# Side-chain swaps in a minibinder against a flavoprotein domain-containing protein

The starting design is a helical minibinder of 87 residues, modelled against a helix and neighbouring strand of its target, a flavoprotein domain-containing protein.

Target sequence: MKIEHYSFGRITIDGKTYTSDVIIYQGRVDSSWWRKEGHNLNIVDLADVINAKPGVLIVGTGSSGLMKVPKETISHLESKGIKVHVSLTEKAVELFNKLQKVKVVIAALHLTC

Starting design: SIEKEMKKYKKFIKEALKFVKKNDPELYKDLMKEFKGELLDIILFVILEDFMKENGLTEEDVKNGSPEVLEKFSKYLKKAIKKVMNQ

The predicted pose of the binder on its target:
């Protein structure tokens, strides 16, 4: 999977453009991903990610970082052997494209604020 | 967080990068040109973590690491950087 472009509210992945928040798995994109609390990334929002058992979960918090990642969510993921990186989505996109060459990574990306 | 984990290994990774710079200066130059700041640190930490898993090494093994552990990681790091740079 390669992220070809990201801008506020839009992401292009393997030639397809998405305008809603996404989770990028190895080999597919979940464009139907929805958080129970829109400004918080909680454990319940990540059940499929946990089952996929990535080496690293990359979290993009939006263009302005308004999606919060509670410490409890990070601790739970780490207890499952998943390393977590949290940054603005622009940085998360760059890291995803580079890190996937050497590691099984999943990206959970908030596309707007 | 991954950032907190990275701080534990910063000195060890820095010593291994000196090996890469000395033994393959063009690869080192290309790496520094391609990656800036925190992105470089994250990539290097992930490479170290894979090395530790593959060799059954703990945090203490790396922090108290012998010259042999450092040399082994430095060679591993050079190979991994080539993969990242190869696209």
């Amino acid at each position: 999977m390669k992220i070809e472009h990201y801008s506020f509210g839009r992401i292009t992945i393997d030639g397809k453009t998405y305008t809603s928040d996404v989770i990028i798995y190895q080999g597919r994109v979940d464009s139907s991903w929805w958080r129970k609390e829109g400004h918080n990334l909680n454990i319940v929002d990540l059940a499929d990610v946990i089952n996929a058992k990535p080496g690293v979960l990359i979290v993009g918090t939006g263009s302005s970082g308004l999606m919060k990642v509670p410490k409890e969510t990070i601790s739970h993921l780490e207890s499952k052997g998943i390393k977590v990186h949290v940054s603005l989505t622009e940085k998360a996109v760059e890291l995803f494209n580079k890190l996937q060459k050497v590691k099984v990574v999943i990206a959970a990306l908030h596309l707007t604020c | 967080s991954i950032e907190k984990e990275m701080k534990k290994y910063k000195k060890f990774i820095k010593e291994a990068l000196k090996f890469v710079k000395k033994n393959d200066p063009e690869l080192y130059k290309d790496l520094m040109k391609e990656f800036k700041g925190e992105l470089l640190d994250i990539i290097l930490f992930v490479i170290l973590e894979d090395f530790m898993k593959e060799n059954g090494l703990t945090e203490e093994d790396v922090k108290n690491g012998s010259p042999e552990v450092l040399e082994k990681f430095s060679k591993y790091l050079k190979k991994a950087i080539k993969k990242v740079m190869n696209q």

The binder's third helix supplies much of the interface. Its Leu39, Ile42 and Ile43 gather around target Leu95, its Val46 meets target Leu99 and Lys103, and its Glu49 and Asp50 form salt bridges with target Lys83 and Lys103, respectively. On the flanks, binder Ile2 rests on the target strand, binder Glu34 and Phe35 meet target Lys98, and binder Lys83 and Val84 cover target Val102.

All structures and outcomes here come from computation, with nothing measured in the laboratory. Each mutant carries one swap in the binder and is compared with the working design, the best one so far.

## Mutant 1

What happens on changing phenylalanine 35 to leucine?

Prediction: The modelled interaction gets stronger, and the swap is kept. Both side chains lie against target Lys98 from a binder loop, but binder Val84 now reaches that lysine too. The smaller leucine may let the surrounding binder settle closer.

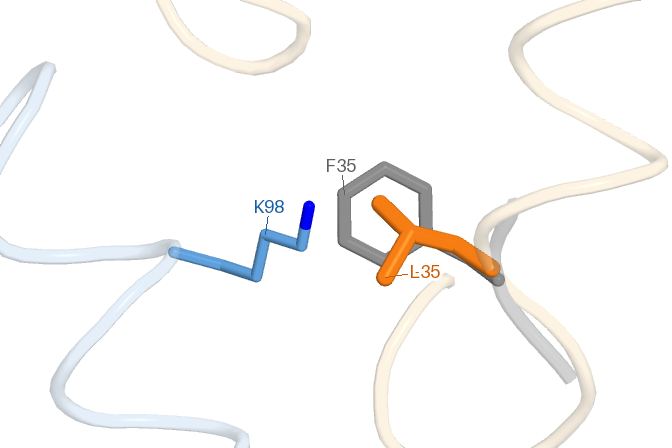
Phenylalanine 35 (gray, old) to leucine (orange, new), beside target Lys98 (blue). These views use one predicted model apiece and draw its polar contacts as dashes; the discussion ignores those that don't recur across predictions.

## Mutant 2

What comes of changing valine 46 to glutamate?

Prediction: Predicted affinity rises, and Glu46 joins the working design. Valine, in the third helix, touched target Leu99 and Lys103. Glutamate keeps the Leu99 contact, forms salt bridges with target Lys83 and Lys103, and hydrogen-bonds to target His85. Its carboxylate probably satisfies polar partners that valine could not.

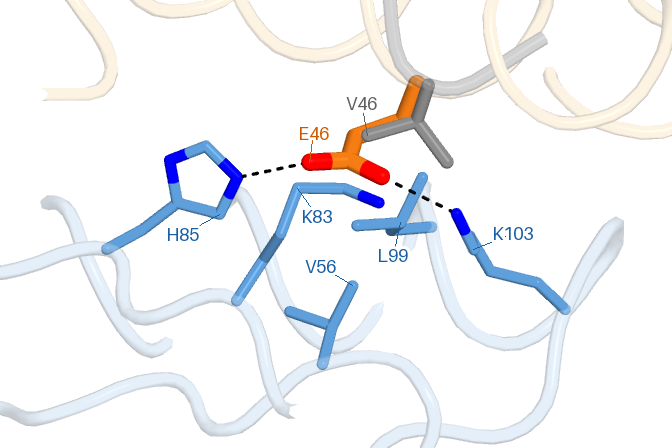
Valine 46 to glutamate, among target Lys83, His85, Leu99 and Lys103.

## Mutant 3

How does valine 84 to glutamine fare?

Prediction: It comes out far behind in the prediction, so valine stays. From the fifth helix, valine rested on target Lys98 and Val102. The mutant cannot be placed reliably, so no new contacts explain the result, though a polar amide may suit that nonpolar contact poorly.

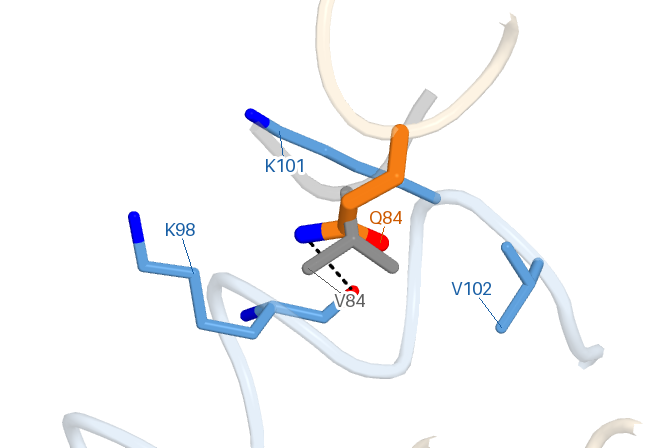
Valine 84 to glutamine, with target Lys98, Lys101 and Val102.

## Mutant 4

What does lysine 83 to histidine do?

Prediction: The swap is predicted to be harmful and is dropped. The binder's lysine lay against target Val102, whereas histidine only grazes target Lys101 and Val102. Lysine's long hydrocarbon stem probably offers a surface that the shorter ring cannot supply.

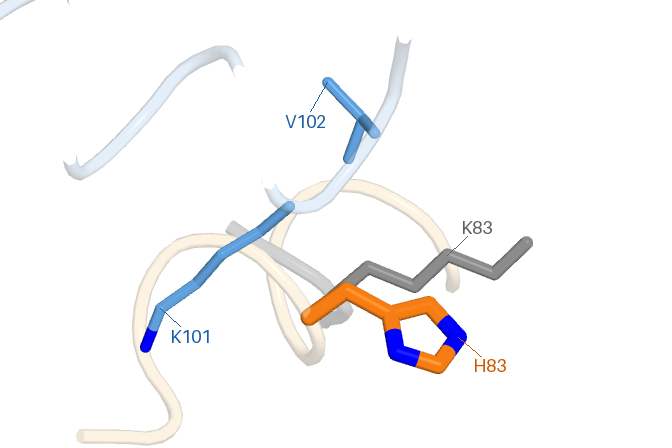
Binder lysine 83 to histidine, near target Lys101 and Val102.

## Mutant 5

What is the effect of valine 84 to tryptophan?

Prediction: Predicted affinity falls sharply, and valine remains. Tryptophan keeps valine's contacts with target Lys98 and Val102, adds target Lys101, and hydrogen-bonds to the Lys98 backbone. Despite further gains nearby, binder Glu34, Ile43 and Lys83 lose their packing against target Lys98, Leu95 and Val102, respectively. The large ring seems to make its contacts at its neighbours' expense.

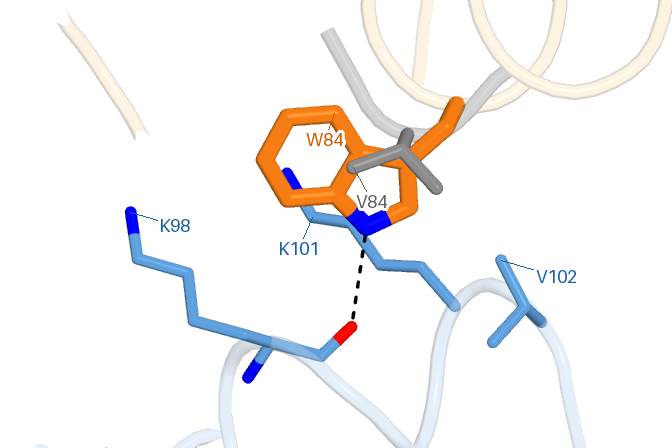
Valine 84 to tryptophan, with target Lys98, Lys101 and Val102 and the old binder laid onto the new pose.

## Mutant 6

How does the design respond to aspartate 50 to glutamate?

Prediction: The modelled interaction is about as strong as before, and aspartate is retained. Its salt bridge with target Lys103 gives way to simple packing by glutamate. Binder Glu46 gains a backbone hydrogen bond with that lysine but loses its bridge to target Lys83, so the changes may roughly cancel.

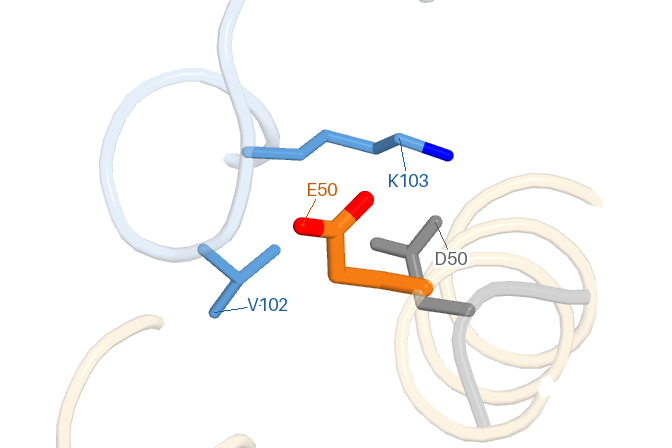
Aspartate 50 to glutamate, beside target Val102 and Lys103.

## Mutant 7

What follows from glutamate 46 to lysine?

Prediction: This swap is predicted to be severely damaging and is discarded. Glutamate paired with target Lys83 and Lys103, while the mutant has no dependable modelled position. A positive charge between those lysines would probably turn attraction into repulsion.

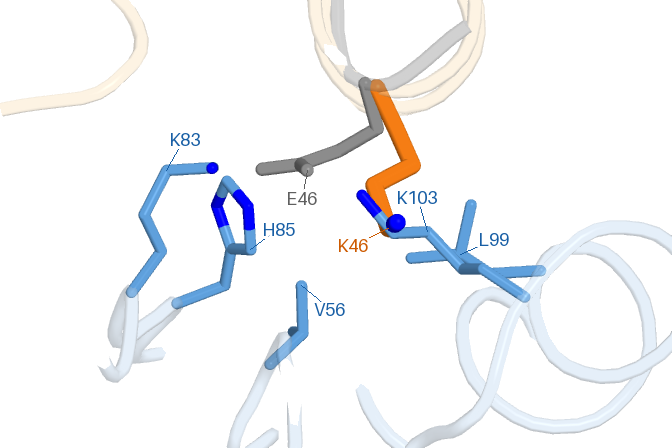
Glutamate 46 to lysine, laid onto the earlier design's pose, with target Lys83, His85, Leu99 and Lys103.

## Mutant 8

What about glutamate 49 to threonine?

Prediction: The mutant comes out ahead in the prediction and becomes the working design. Glutamate, in the third helix, formed a salt bridge with target Lys83, while threonine only brushes target Lys83 and Lys103. These contacts do not explain the gain. Possibly a second acid is redundant with binder Glu46 already engaging the same lysine.

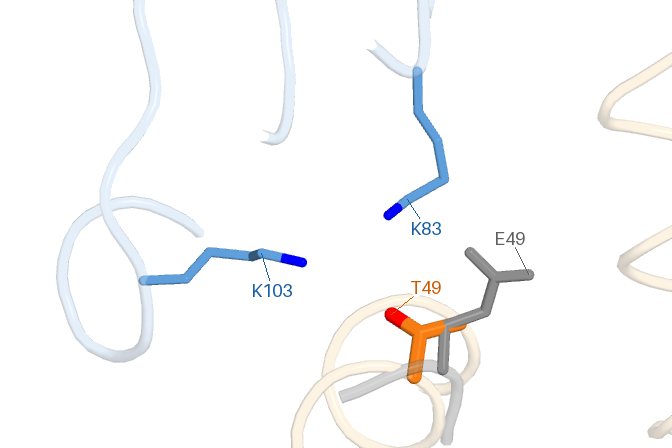
Glutamate 49 to threonine, near target Lys83 and Lys103.

## Mutant 9

How does glutamate 46 to tyrosine turn out?

Prediction: The modelled interaction gets much weaker, so glutamate stays. Tyrosine lies against target Val56, Lys83, Leu99 and Lys103 but gives up the salt bridges and the hydrogen bond to target His85. Binder Ile2 and Phe45 also lose contacts on the target strand. Aromatic bulk apparently cannot replace charge pairing here.

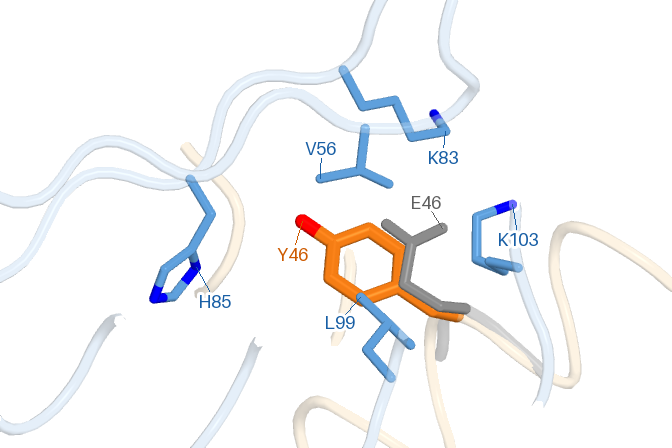
Glutamate 46 to tyrosine, among target Val56, Lys83, His85, Leu99 and Lys103.

## Mutant 10

What results from leucine 35 to tryptophan?

Prediction: Predicted affinity falls steeply, and leucine is kept. Either residue touches target Lys98, but with tryptophan binder Glu34 no longer packs against that lysine and binder Lys83 leaves target Val102, although new contacts appear elsewhere. Since phenylalanine also trailed leucine, this loop position probably has little room for a ring.

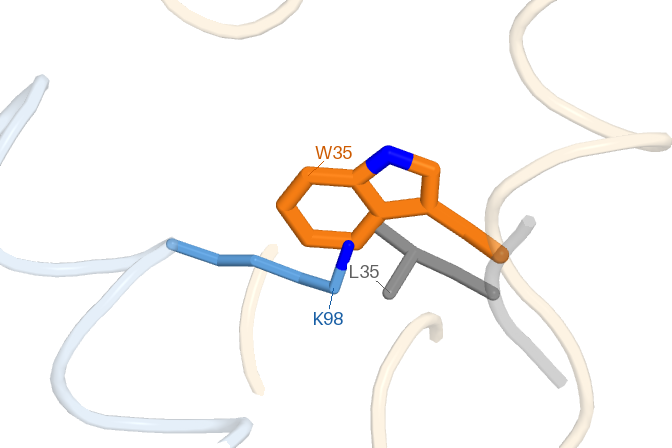
Leucine 35 to tryptophan, beside target Lys98.

## Mutant 11

What happens with glycine 65 to alanine?

Prediction: The swap is predicted to be harmless but brings no clear gain, so it is left out. Neither residue makes lasting contact with the target from this loop, which probably explains why an added methyl group matters so little.

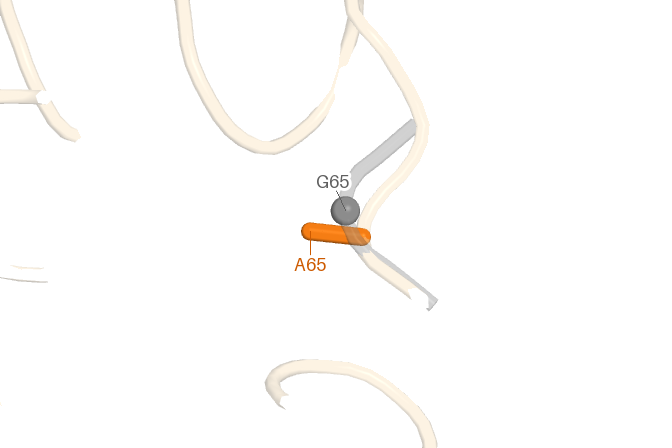
Glycine 65 to alanine, with no target residue close enough to be drawn.

## Mutant 12

How does isoleucine 2 to valine fare?

Prediction: It is predicted to be advantageous and is carried forward. In the first helix, both residues rest on target Lys83 and His85. Valine is similarly branched and one carbon smaller, and the unchanged contacts leave the gain unexplained.

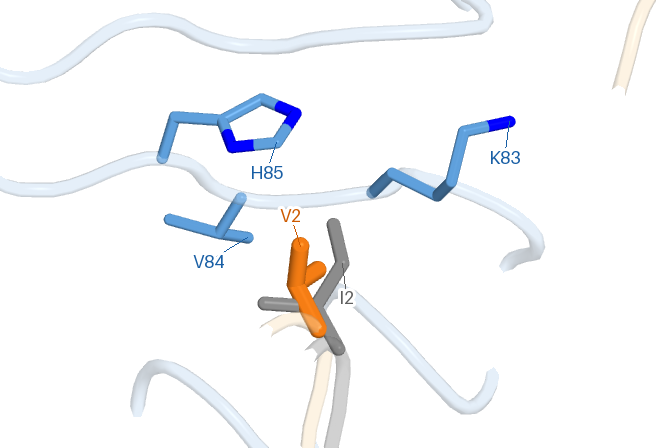
Isoleucine 2 to valine, with target Lys83, Val84 and His85.

## Mutant 13

What does isoleucine 43 to phenylalanine do?

Prediction: The modelled interaction gets weaker, and isoleucine stays. Isoleucine touched target Leu95 and Lys98, whereas phenylalanine meets target Leu99. Some neighbours gain contacts, but binder Glu34 and Val84 lose packing, and binder Asn86 loses a backbone hydrogen bond with target Lys101. The ring may push these flanking residues away.

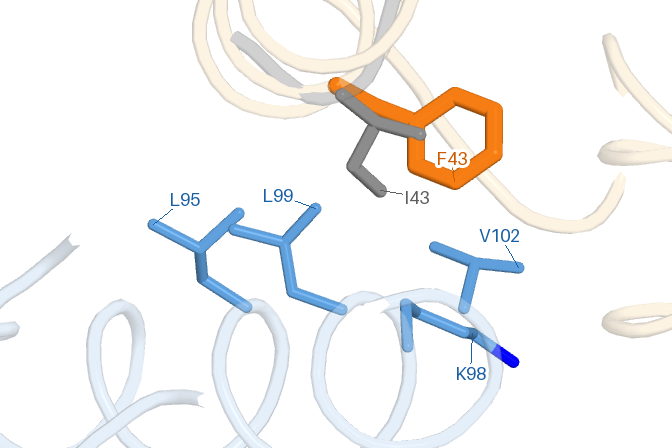
Isoleucine 43 to phenylalanine, among target Leu95, Lys98, Leu99 and Val102.

## Mutant 14

And what of isoleucine 43 to valine?

Prediction: Predicted affinity is essentially unchanged, and the working design keeps isoleucine. Valine also trades target Leu95 and Lys98 for Leu99, but leaves other contacts intact. This suggests that phenylalanine's cost came from its bulk more than from the change of partners.

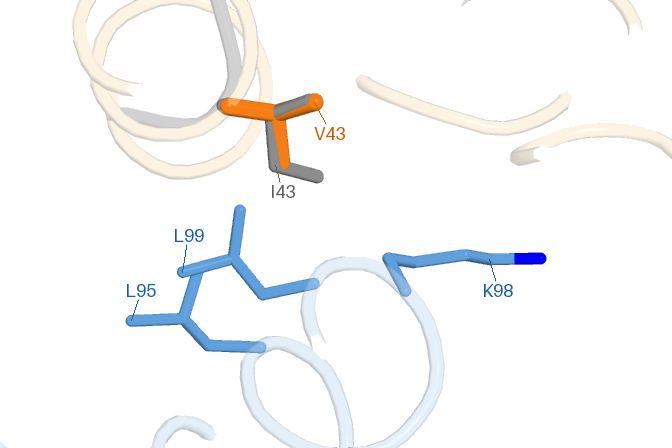
Isoleucine 43 to valine, with target Leu95, Lys98 and Leu99.

## Mutant 15

What is the effect of alanine 80 to valine?

Prediction: The swap is predicted to be tolerated, without clear benefit, and is not adopted. Alanine, in the fifth helix, hardly reached target Val102. Valine sits against it, and binder Val2 gains contact with target Val84. The contacts do not show why this extra packing makes so little difference.

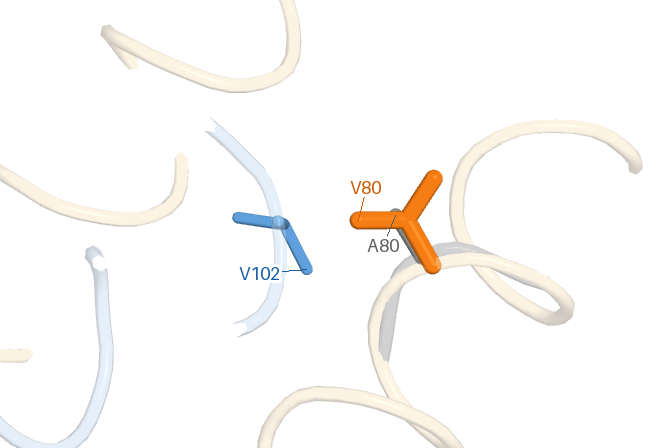
Alanine 80 to valine, beside target Val102.

## Mutant 16

What comes of leucine 39 to valine?

Prediction: The swap is predicted to be helpful and is kept. Valine preserves leucine's contacts with target Glu94 and Leu95 and adds target Lys91, which now also forms a salt bridge with binder Glu38. The shorter side chain may let this part of the third helix draw nearer.

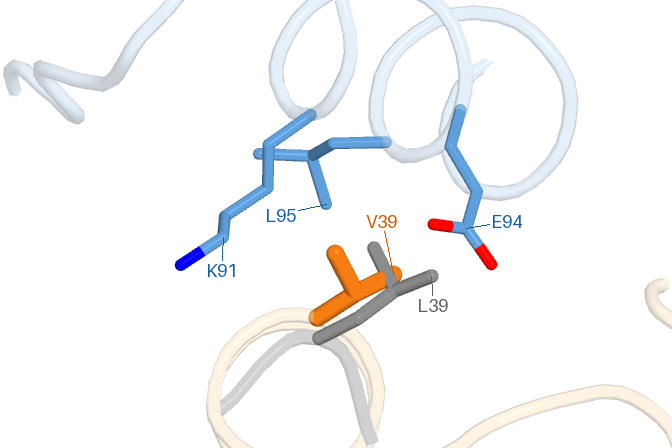
Leucine 39 to valine, with target Lys91, Glu94 and Leu95.

## Which design is best overall?

Mutant 16 comes out far ahead of the starting design in the prediction, with a confidently modelled interface. It combines isoleucine 2 to valine, phenylalanine 35 to leucine, leucine 39 to valine, valine 46 to glutamate and glutamate 49 to threonine.

Final design: SVEKEMKKYKKFIKEALKFVKKNDPELYKDLMKELKGEVLDIILFEILTDFMKENGLTEEDVKNGSPEVLEKFSKYLKKAIKKVMNQ

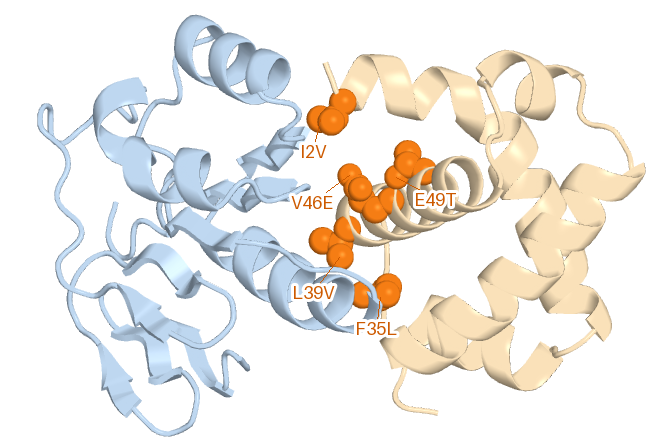
The whole final complex, with the target pale blue, the binder pale orange and the side chains that differ from the start as orange spheres.

## What does this target want from a binder?

The predictions favor glutamate at binder position 46, where it pairs with target Lys83 and Lys103 and hydrogen-bonds to target His85. Binder Glu34, Glu38 and Asp50 also bridge to the target's lysines. Not every salt bridge pays, however: with Glu46 present, threonine is preferred to glutamate at binder position 49.

Along the target helix, the predictions favor modest aliphatic side chains: binder Leu35 against target Lys98, binder Val39 beside Ile42 against target Leu95, and isoleucine or valine at binder position 43. At the edges, binder Lys83 and Val84 cover target Val102, and binder Val2 rests on the strand.

In the binder, the predictions argue against aromatic rings at positions 35, 43, 46 and 84, lysine at 46, histidine at 83 and glutamine at 84. Larger side chains often add contacts while displacing others, so the favored ones fit without disturbing their neighbours.